Scientist: The target is the molybdopterin synthase sulfur carrier subunit from the Bacteroidota/Chlorobiota group: MMVTVRLPGSLRSFAGNKSECSMDGATVDEVLQNLTKQYAGLRFQLYAESGELRRFVNIFVNKDDIRGLHAGHTNVRTGDVISIIPSIAGG

The starting antibody Fv, numbered sequentially along each chain, is: VH: EVQLVESGGGLVQPKGSLKLSCAASGFTFSNYFMNWVRQAPGKGLEWVARIERKSKNYVTYYADSVKDRFTISRDDSQSMLYLQMNNLKTEDTAMYYCVRGFFFYWGQGTSVTVSS VL: DIQMTQSPASLSASVGETVTITCRASGNEYAAPAWFQQKQGKSPQLLVYNVKTLADGVPSRFSGSGSGTQYSLKINSLQPEDFGSYYCQHDDSHSSTFGGGTKLEIK

In silico complex, binder last:
Amino acid sequence: MMVTVRLPGSLRSFAGNKSECSMDGATVDEVLQNLTKQYAGLRFQLYAESGELRRFVNIFVNKDDIRGLHAGHTNVRTGDVISIIPSIAGG
Amino acid sequence: EVQLVESGGGLVQPKGSLKLSCAASGFTFSNYFMNWVRQAPGKGLEWVARIERKSKNYVTYYADSVKDRFTISRDDSQSMLYLQMNNLKTEDTAMYYCVRGFFFYWGQGTSVTVSS
Amino acid sequence: DIQMTQSPASLSASVGETVTITCRASGNEYAAPAWFQQKQGKSPQLLVYNVKTLADGVPSRFSGSGSGTQYSLKINSLQPEDFGSYYCQHDDSHSSTFGGGTKLEIK
């Protein structure tokens, strides 16, 4: 599945200053894994040392927060938009 | 204080088997993916294998040099990481390190010698 | 299938000098490498990750830089404790690749 990943301003420098990337994957986890395989610097922005997504990183598929779905196992379809939205207060 | 203590190294003949262990303490072991890294005498570092957390279904990854011969596993209830090494070759001779997550913490290593 | 080509393989320098170690990442323009120090007889220790971020407790005389396929570790004003081996590393979500290493010896 080809999906669009939208990057917030704070992350764009890690991804060649792009605001959006096209990524392949069947689940949110798979898409984010492919994203960080291509842009290795994003690993440390998205994941804690444990390899879990950071608490202050919110992931949406279209309009839905994945925490209300199947989290990283949430399925995606071609044309879906994954949005990465950092929480300012999640420090 | 994070601690990773490897054990189980020793001298083994080619085509033999050996199982390495890593005892983890000072952190919640089940929350971290884990690695094995090795270093042949006088040589550089070589990543060997990775195992993910339970929430990632314990997915494993291997270097091509060890694929189908080595098996990484973990026991979260005992905070233990393992490396089962089968069909050993002389080029597997190395110090083997247990490494946590993004490589911030390394054990002291356990020495494996494969010699005929 | 990224290769990390590290140079030089060995380097002699005196206390107080500044040295630079380089690492070229083939096959990915966004490798974002880490750097490790290994003193003789010891386990490796993380110095720098994500190109230029110092690990906790690493002195500011260490700095990482680079972009694209070319990356460097710079050590300003060498101290006696800095001699040892240095490795760059690329890690994707599946595997890790280390550079061949640089042995830094006292002159």

Colleague: All structures and outcomes here are predictions from a structural model, unverified by measurement.

Scientist: For VH Ser55→Arg + VL Ser93→Glu, which way does binding move?

Colleague: Upward: predicted binding improves, and this variant becomes the reference. In CDR-H2, VH Ser55 only grazes target His73, whereas arginine forms salt bridges with target Asp29 and Glu52. VH Arg53 also gains one with Glu52. In CDR-L3, VL Glu93 rests against target Gln33, as serine does. Charge pairing plausibly helps, but the two replacements share the credit.

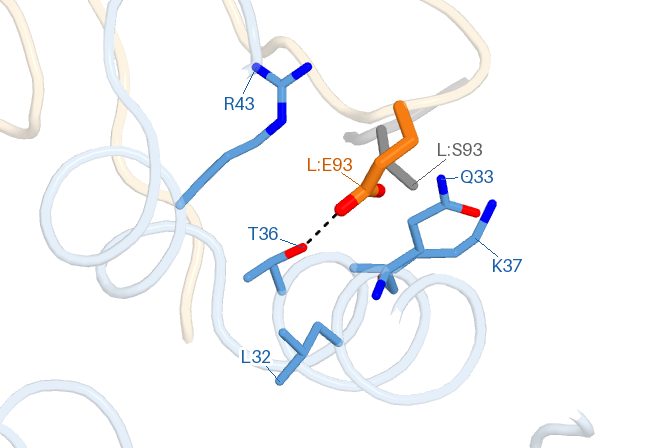
VL Ser93→Glu near target Gln33, Thr36, Lys37 and Arg43, with the old side chain gray, the new one orange and target residues blue. Only one of the repeated predictions is pictured each time, with dashes for its possible hydrogen bonds; the discussion ignores those that don't recur across predictions.

Scientist: Categorise VH Arg55→Ser + VL Glu93→Asp: affinity-enhancing, reducing or neutral?

Colleague: Affinity-reducing, by prediction. Serine gives up the salt bridges to target Asp29 and Glu52, and VH Arg53 loses its own. VL Asp93 gains one with target Arg43, which apparently cannot compensate.

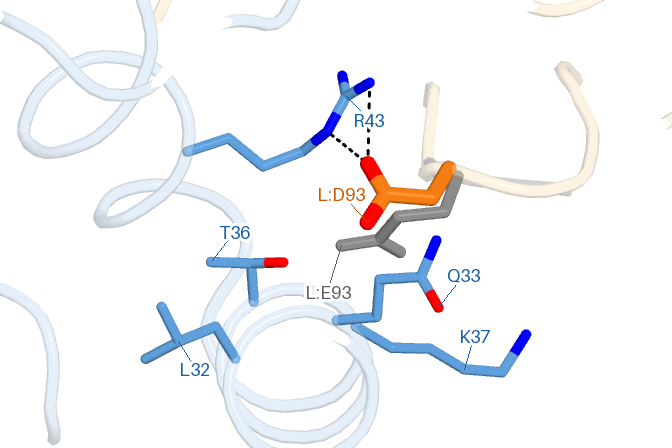
VL Glu93→Asp beside target Gln33, Thr36, Lys37 and Arg43.

Scientist: Is VH Lys56→Tyr a gain or a loss?

Colleague: Seemingly a loss, in the model. This CDR-H2 lysine brushes target Asp29 and Gln33, while tyrosine brushes only Asp29. Such faint contacts explain little, though removing a positive charge near an aspartate may matter.

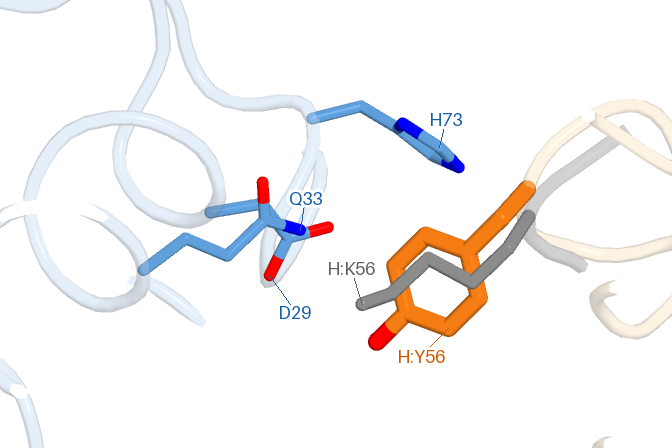
VH Lys56→Tyr with target Asp29, Gln33 and His73.

Scientist: Does VH Phe33→Met make this a better binder?

Colleague: No, a far worse one is predicted. The CDR-H1 phenylalanine lies against target Ser50 and Gly51, and with methionine the model cannot place the antibody reliably. Glycine leaves the backbone exposed, which may suit a flat ring better than a flexible chain.

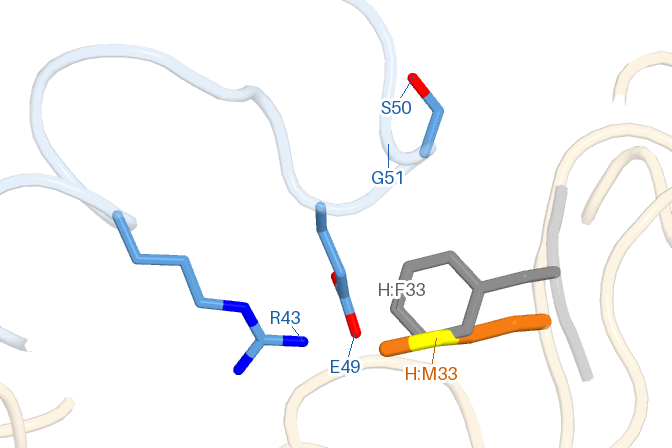
VH Phe33→Met near target Glu49, Ser50 and Gly51.

Scientist: Is VH Arg55→Pro deleterious to binding?

Colleague: Yes, it is predicted to be. Arginine's salt bridges to target Asp29 and Glu52 vanish, and proline makes no lasting contact. This single replacement suggests that the arginine contributes in its own right, although proline could also distort the loop.

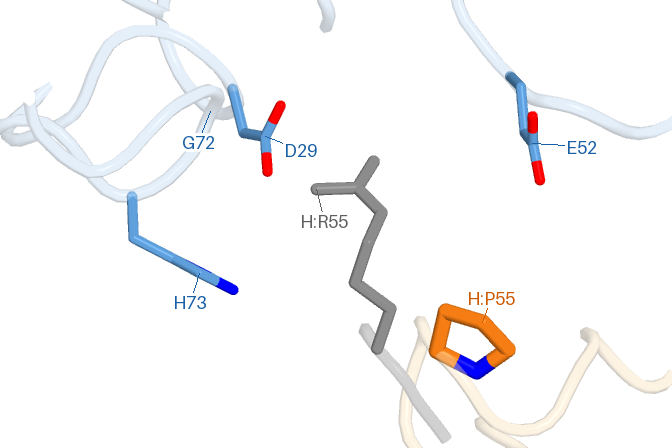
VH Arg55→Pro with target Asp29, Glu52, Gly72 and His73.

Scientist: In which direction does VH Phe102→Gln shift binding?

Colleague: Sharply downward, as modelled. This CDR-H3 ring nestles among target Arg43, Phe44, Tyr47, Ala48 and Glu49. With glutamine, no dependable binding arrangement emerges, probably because a slimmer, polar side chain cannot replace that broad aromatic surface.

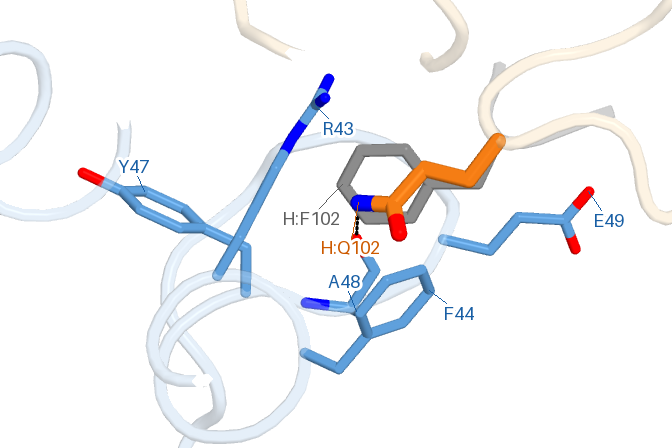
VH Phe102→Gln among target Arg43, Phe44, Tyr47, Ala48 and Glu49.

Scientist: How would you classify VH Phe33→Ile + VH Gly101→Phe?

Colleague: Strongly affinity-reducing in the prediction, with no trustworthy docking. Isoleucine removes the ring from target Ser50 and Gly51, while phenylalanine adds bulk in CDR-H3 where glycine just reaches target Glu49. Either could be responsible.

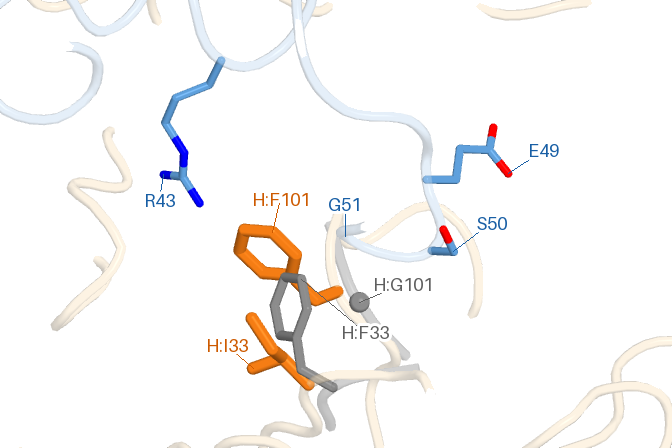
VH Phe33→Ile + VH Gly101→Phe near target Arg43, Glu49, Ser50 and Gly51.

Scientist: Gain or loss for VH Phe102→Tyr?

Colleague: A predicted gain, making it the new reference. Tyrosine stays against target Arg43, Phe44 and Glu49, and trades contact with Tyr47 and Ala48 for a backbone-to-backbone hydrogen bond with Glu49. VH Phe104 now meets target Phe44, and VL Asp91 forms a backbone hydrogen bond with Arg43. The benefit may come from reseating the loop while keeping a ring.

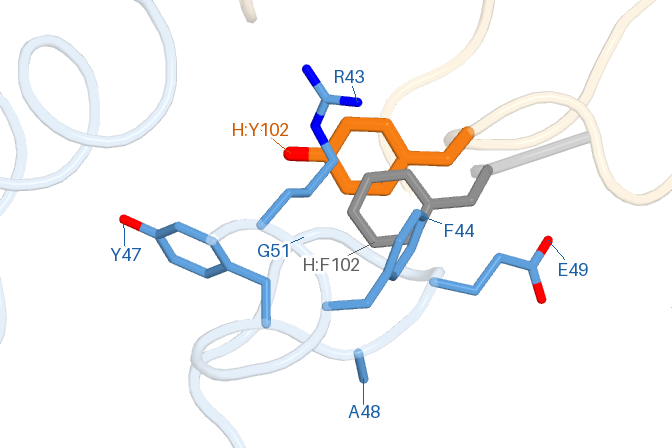
VH Phe102→Tyr with target Arg43, Phe44, Tyr47, Ala48, Glu49 and Gly51.

Scientist: Does VH Tyr32→Pro give a better binder?

Colleague: Yes, according to the model, and it takes over as the reference. The CDR-H1 tyrosine touches target Glu49 and Ser50, proline only Ser50. However, VH Phe33 gains a backbone-to-backbone hydrogen bond with Ser50 as VH Arg53 loses its bond there. VH Asn31 also reaches target Glu52, and VH Tyr102 reaches Gly51. Proline may hold the loop in a better-fitting shape.

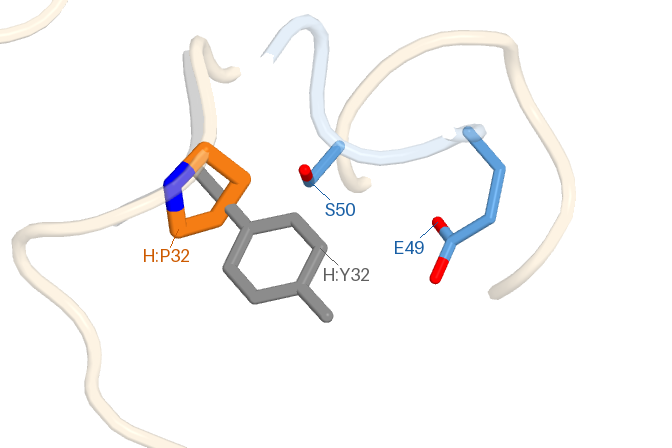
VH Tyr32→Pro beside target Glu49 and Ser50.

Scientist: Does VH Phe33→Asn harm binding?

Colleague: Yes, severely, by prediction. Asparagine keeps neither the packing against target Ser50 and Gly51 nor the backbone bond to Ser50, and VH Tyr102 loses its backbone bond to Glu49. Together with the methionine result, this suggests the ring helps seat neighbouring loops.

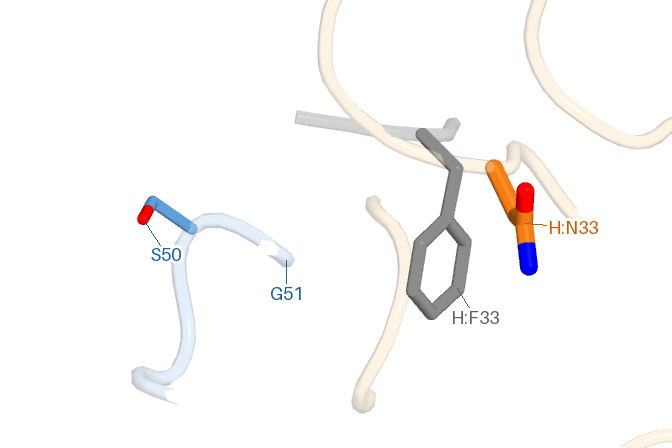
VH Phe33→Asn beside target Ser50 and Gly51.

Scientist: Which way does binding go with VH Tyr102→Phe + VL Glu93→Ser?

Colleague: Downward: predicted binding deteriorates. Phenylalanine keeps the backbone bond to target Glu49, so that bond does not require tyrosine, but it loses Gly51. In the current reference, VL Glu93 lies along target Gln33, Thr36 and Lys37 and pairs with Arg43. Serine retains a hydrogen bond to Thr36 and makes a backbone one with Gln33, but loses the packing and the salt bridge. Both replacements may contribute.

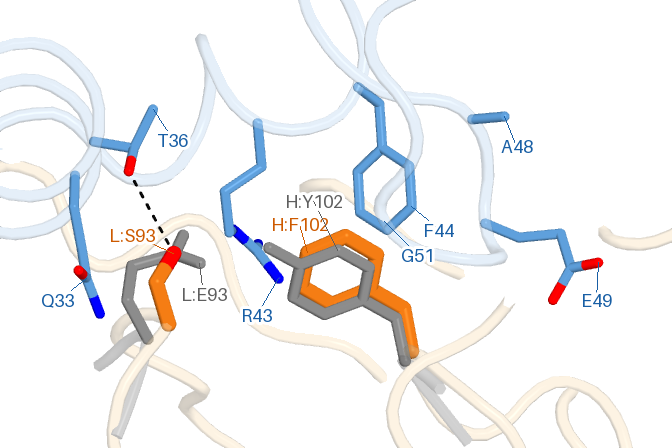
VH Tyr102→Phe + VL Glu93→Ser with target Gln33, Thr36, Arg43, Phe44, Glu49 and Gly51.

Scientist: What category does VL Tyr30→Lys fall into?

Colleague: Strongly affinity-reducing, as computed. The CDR-L1 tyrosine leans on target Gly16 and Tyr39, and its backbone hydrogen-bonds to that of Ala40. Lysine manages only a glancing contact with Ala40, presumably because a flexible, charged chain fits this uncharged patch poorly.

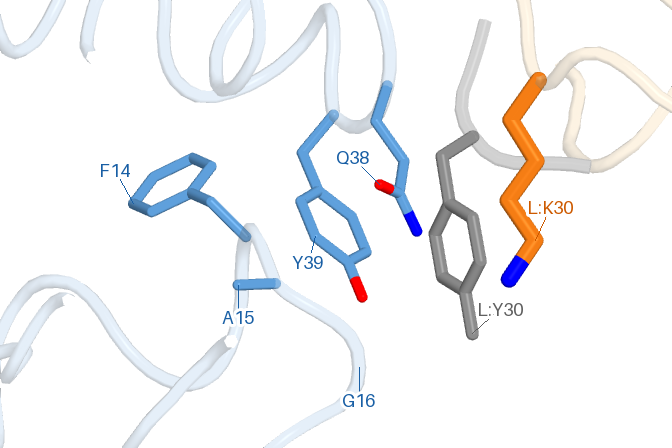
VL Tyr30→Lys near target Phe14, Gly16, Gln38 and Tyr39.

Scientist: Is VH Lys56→Tyr + VH Tyr102→Gln a gain or a loss?

Colleague: A large predicted loss. VH Tyr56 now contacts target Asp29 and Gln33, and glutamine hydrogen-bonds to target Arg43 while touching Phe44 and Glu49. But the backbone bond to Glu49 disappears, as does VH Phe33's hold on Ser50. Both residues fare badly alone in earlier variants, glutamine more so, making the missing ring the likelier main cause.

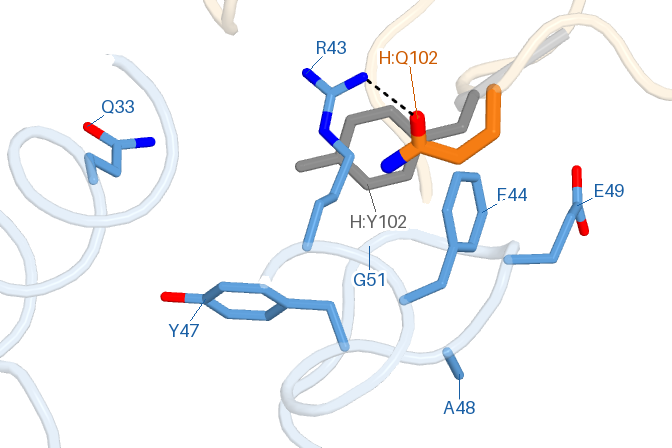
VH Tyr102→Gln among target Arg43, Phe44, Tyr47, Glu49 and Gly51.

Scientist: Is the binder better with VH Arg53→Lys + VH Tyr102→Asp?

Colleague: No, it is expected to be far worse, and its placement becomes uncertain. In the reference, VH Arg53 hydrogen-bonds to the backbone of target Gly51 and rests against Glu52, which lysine may not reproduce. Aspartate removes the ring and could repel target Glu49. Their effects cannot be separated.

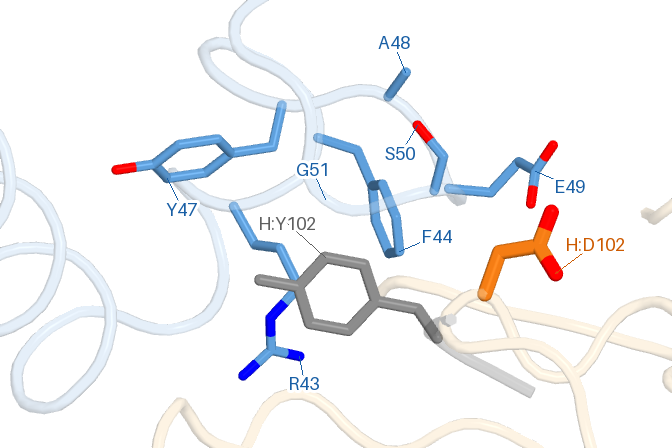
VH Tyr102→Asp, overlaid on the earlier design's pose, with target Arg43, Phe44, Glu49, Ser50 and Gly51.

Scientist: Is VL Tyr30→Phe deleterious?

Colleague: No, it is predicted to be about neutral, so the reference stands. Phenylalanine preserves the contacts with target Gly16 and Tyr39 and the backbone bond with Ala40. The hydroxyl appears dispensable.

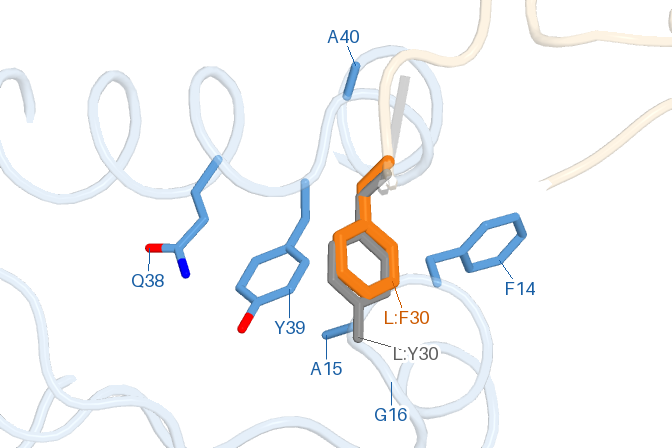
VL Tyr30→Phe near target Gly16, Tyr39 and Ala40.

Scientist: Which design is best overall?

Colleague: The one carrying VH Tyr32→Pro + VH Ser55→Arg + VH Phe102→Tyr + VL Ser93→Glu. It is predicted to bind far better than the start, with a confidently modelled interface: VH: EVQLVESGGGLVQPKGSLKLSCAASGFTFSNPFMNWVRQAPGKGLEWVARIERKRKNYVTYYADSVKDRFTISRDDSQSMLYLQMNNLKTEDTAMYYCVRGYFFYWGQGTSVTVSS VL: DIQMTQSPASLSASVGETVTITCRASGNEYAAPAWFQQKQGKSPQLLVYNVKTLADGVPSRFSGSGSGTQYSLKINSLQPEDFGSYYCQHDDEHSSTFGGGTKLEIK

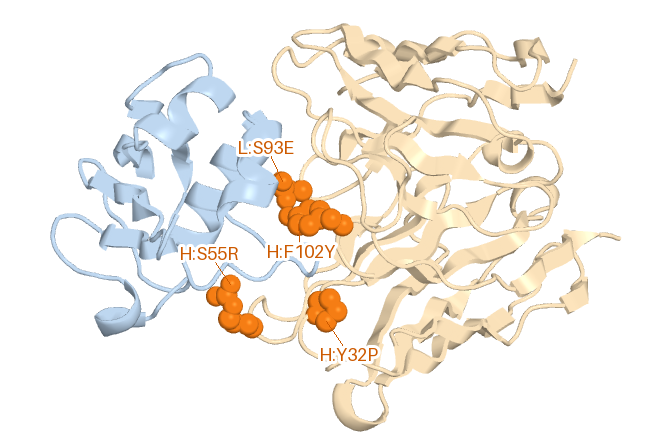
The whole final complex, with the target pale blue, the binder pale orange and side chains that differ from the start as orange spheres.

Scientist: What does this target want from a binder?

Colleague: The predictions favor three aromatic anchors: VH Phe33 on target Ser50 and Gly51, VH Tyr102 against Arg43, Phe44 and Glu49, and tyrosine or phenylalanine at VL 30 against Gly16 and Tyr39. Each also makes a backbone hydrogen bond, and proline at VH 32 seems to support the one from Phe33.

Around these, they favor complementary charges: VH Arg55 facing target Asp29, and VL Glu93 facing Arg43, though the glutamate is never changed alone. VH Arg100 also pairs with target Glu49, but goes untested. They disfavor non-aromatic side chains at the anchors, proline at VH 55 and tyrosine in place of VH Lys56.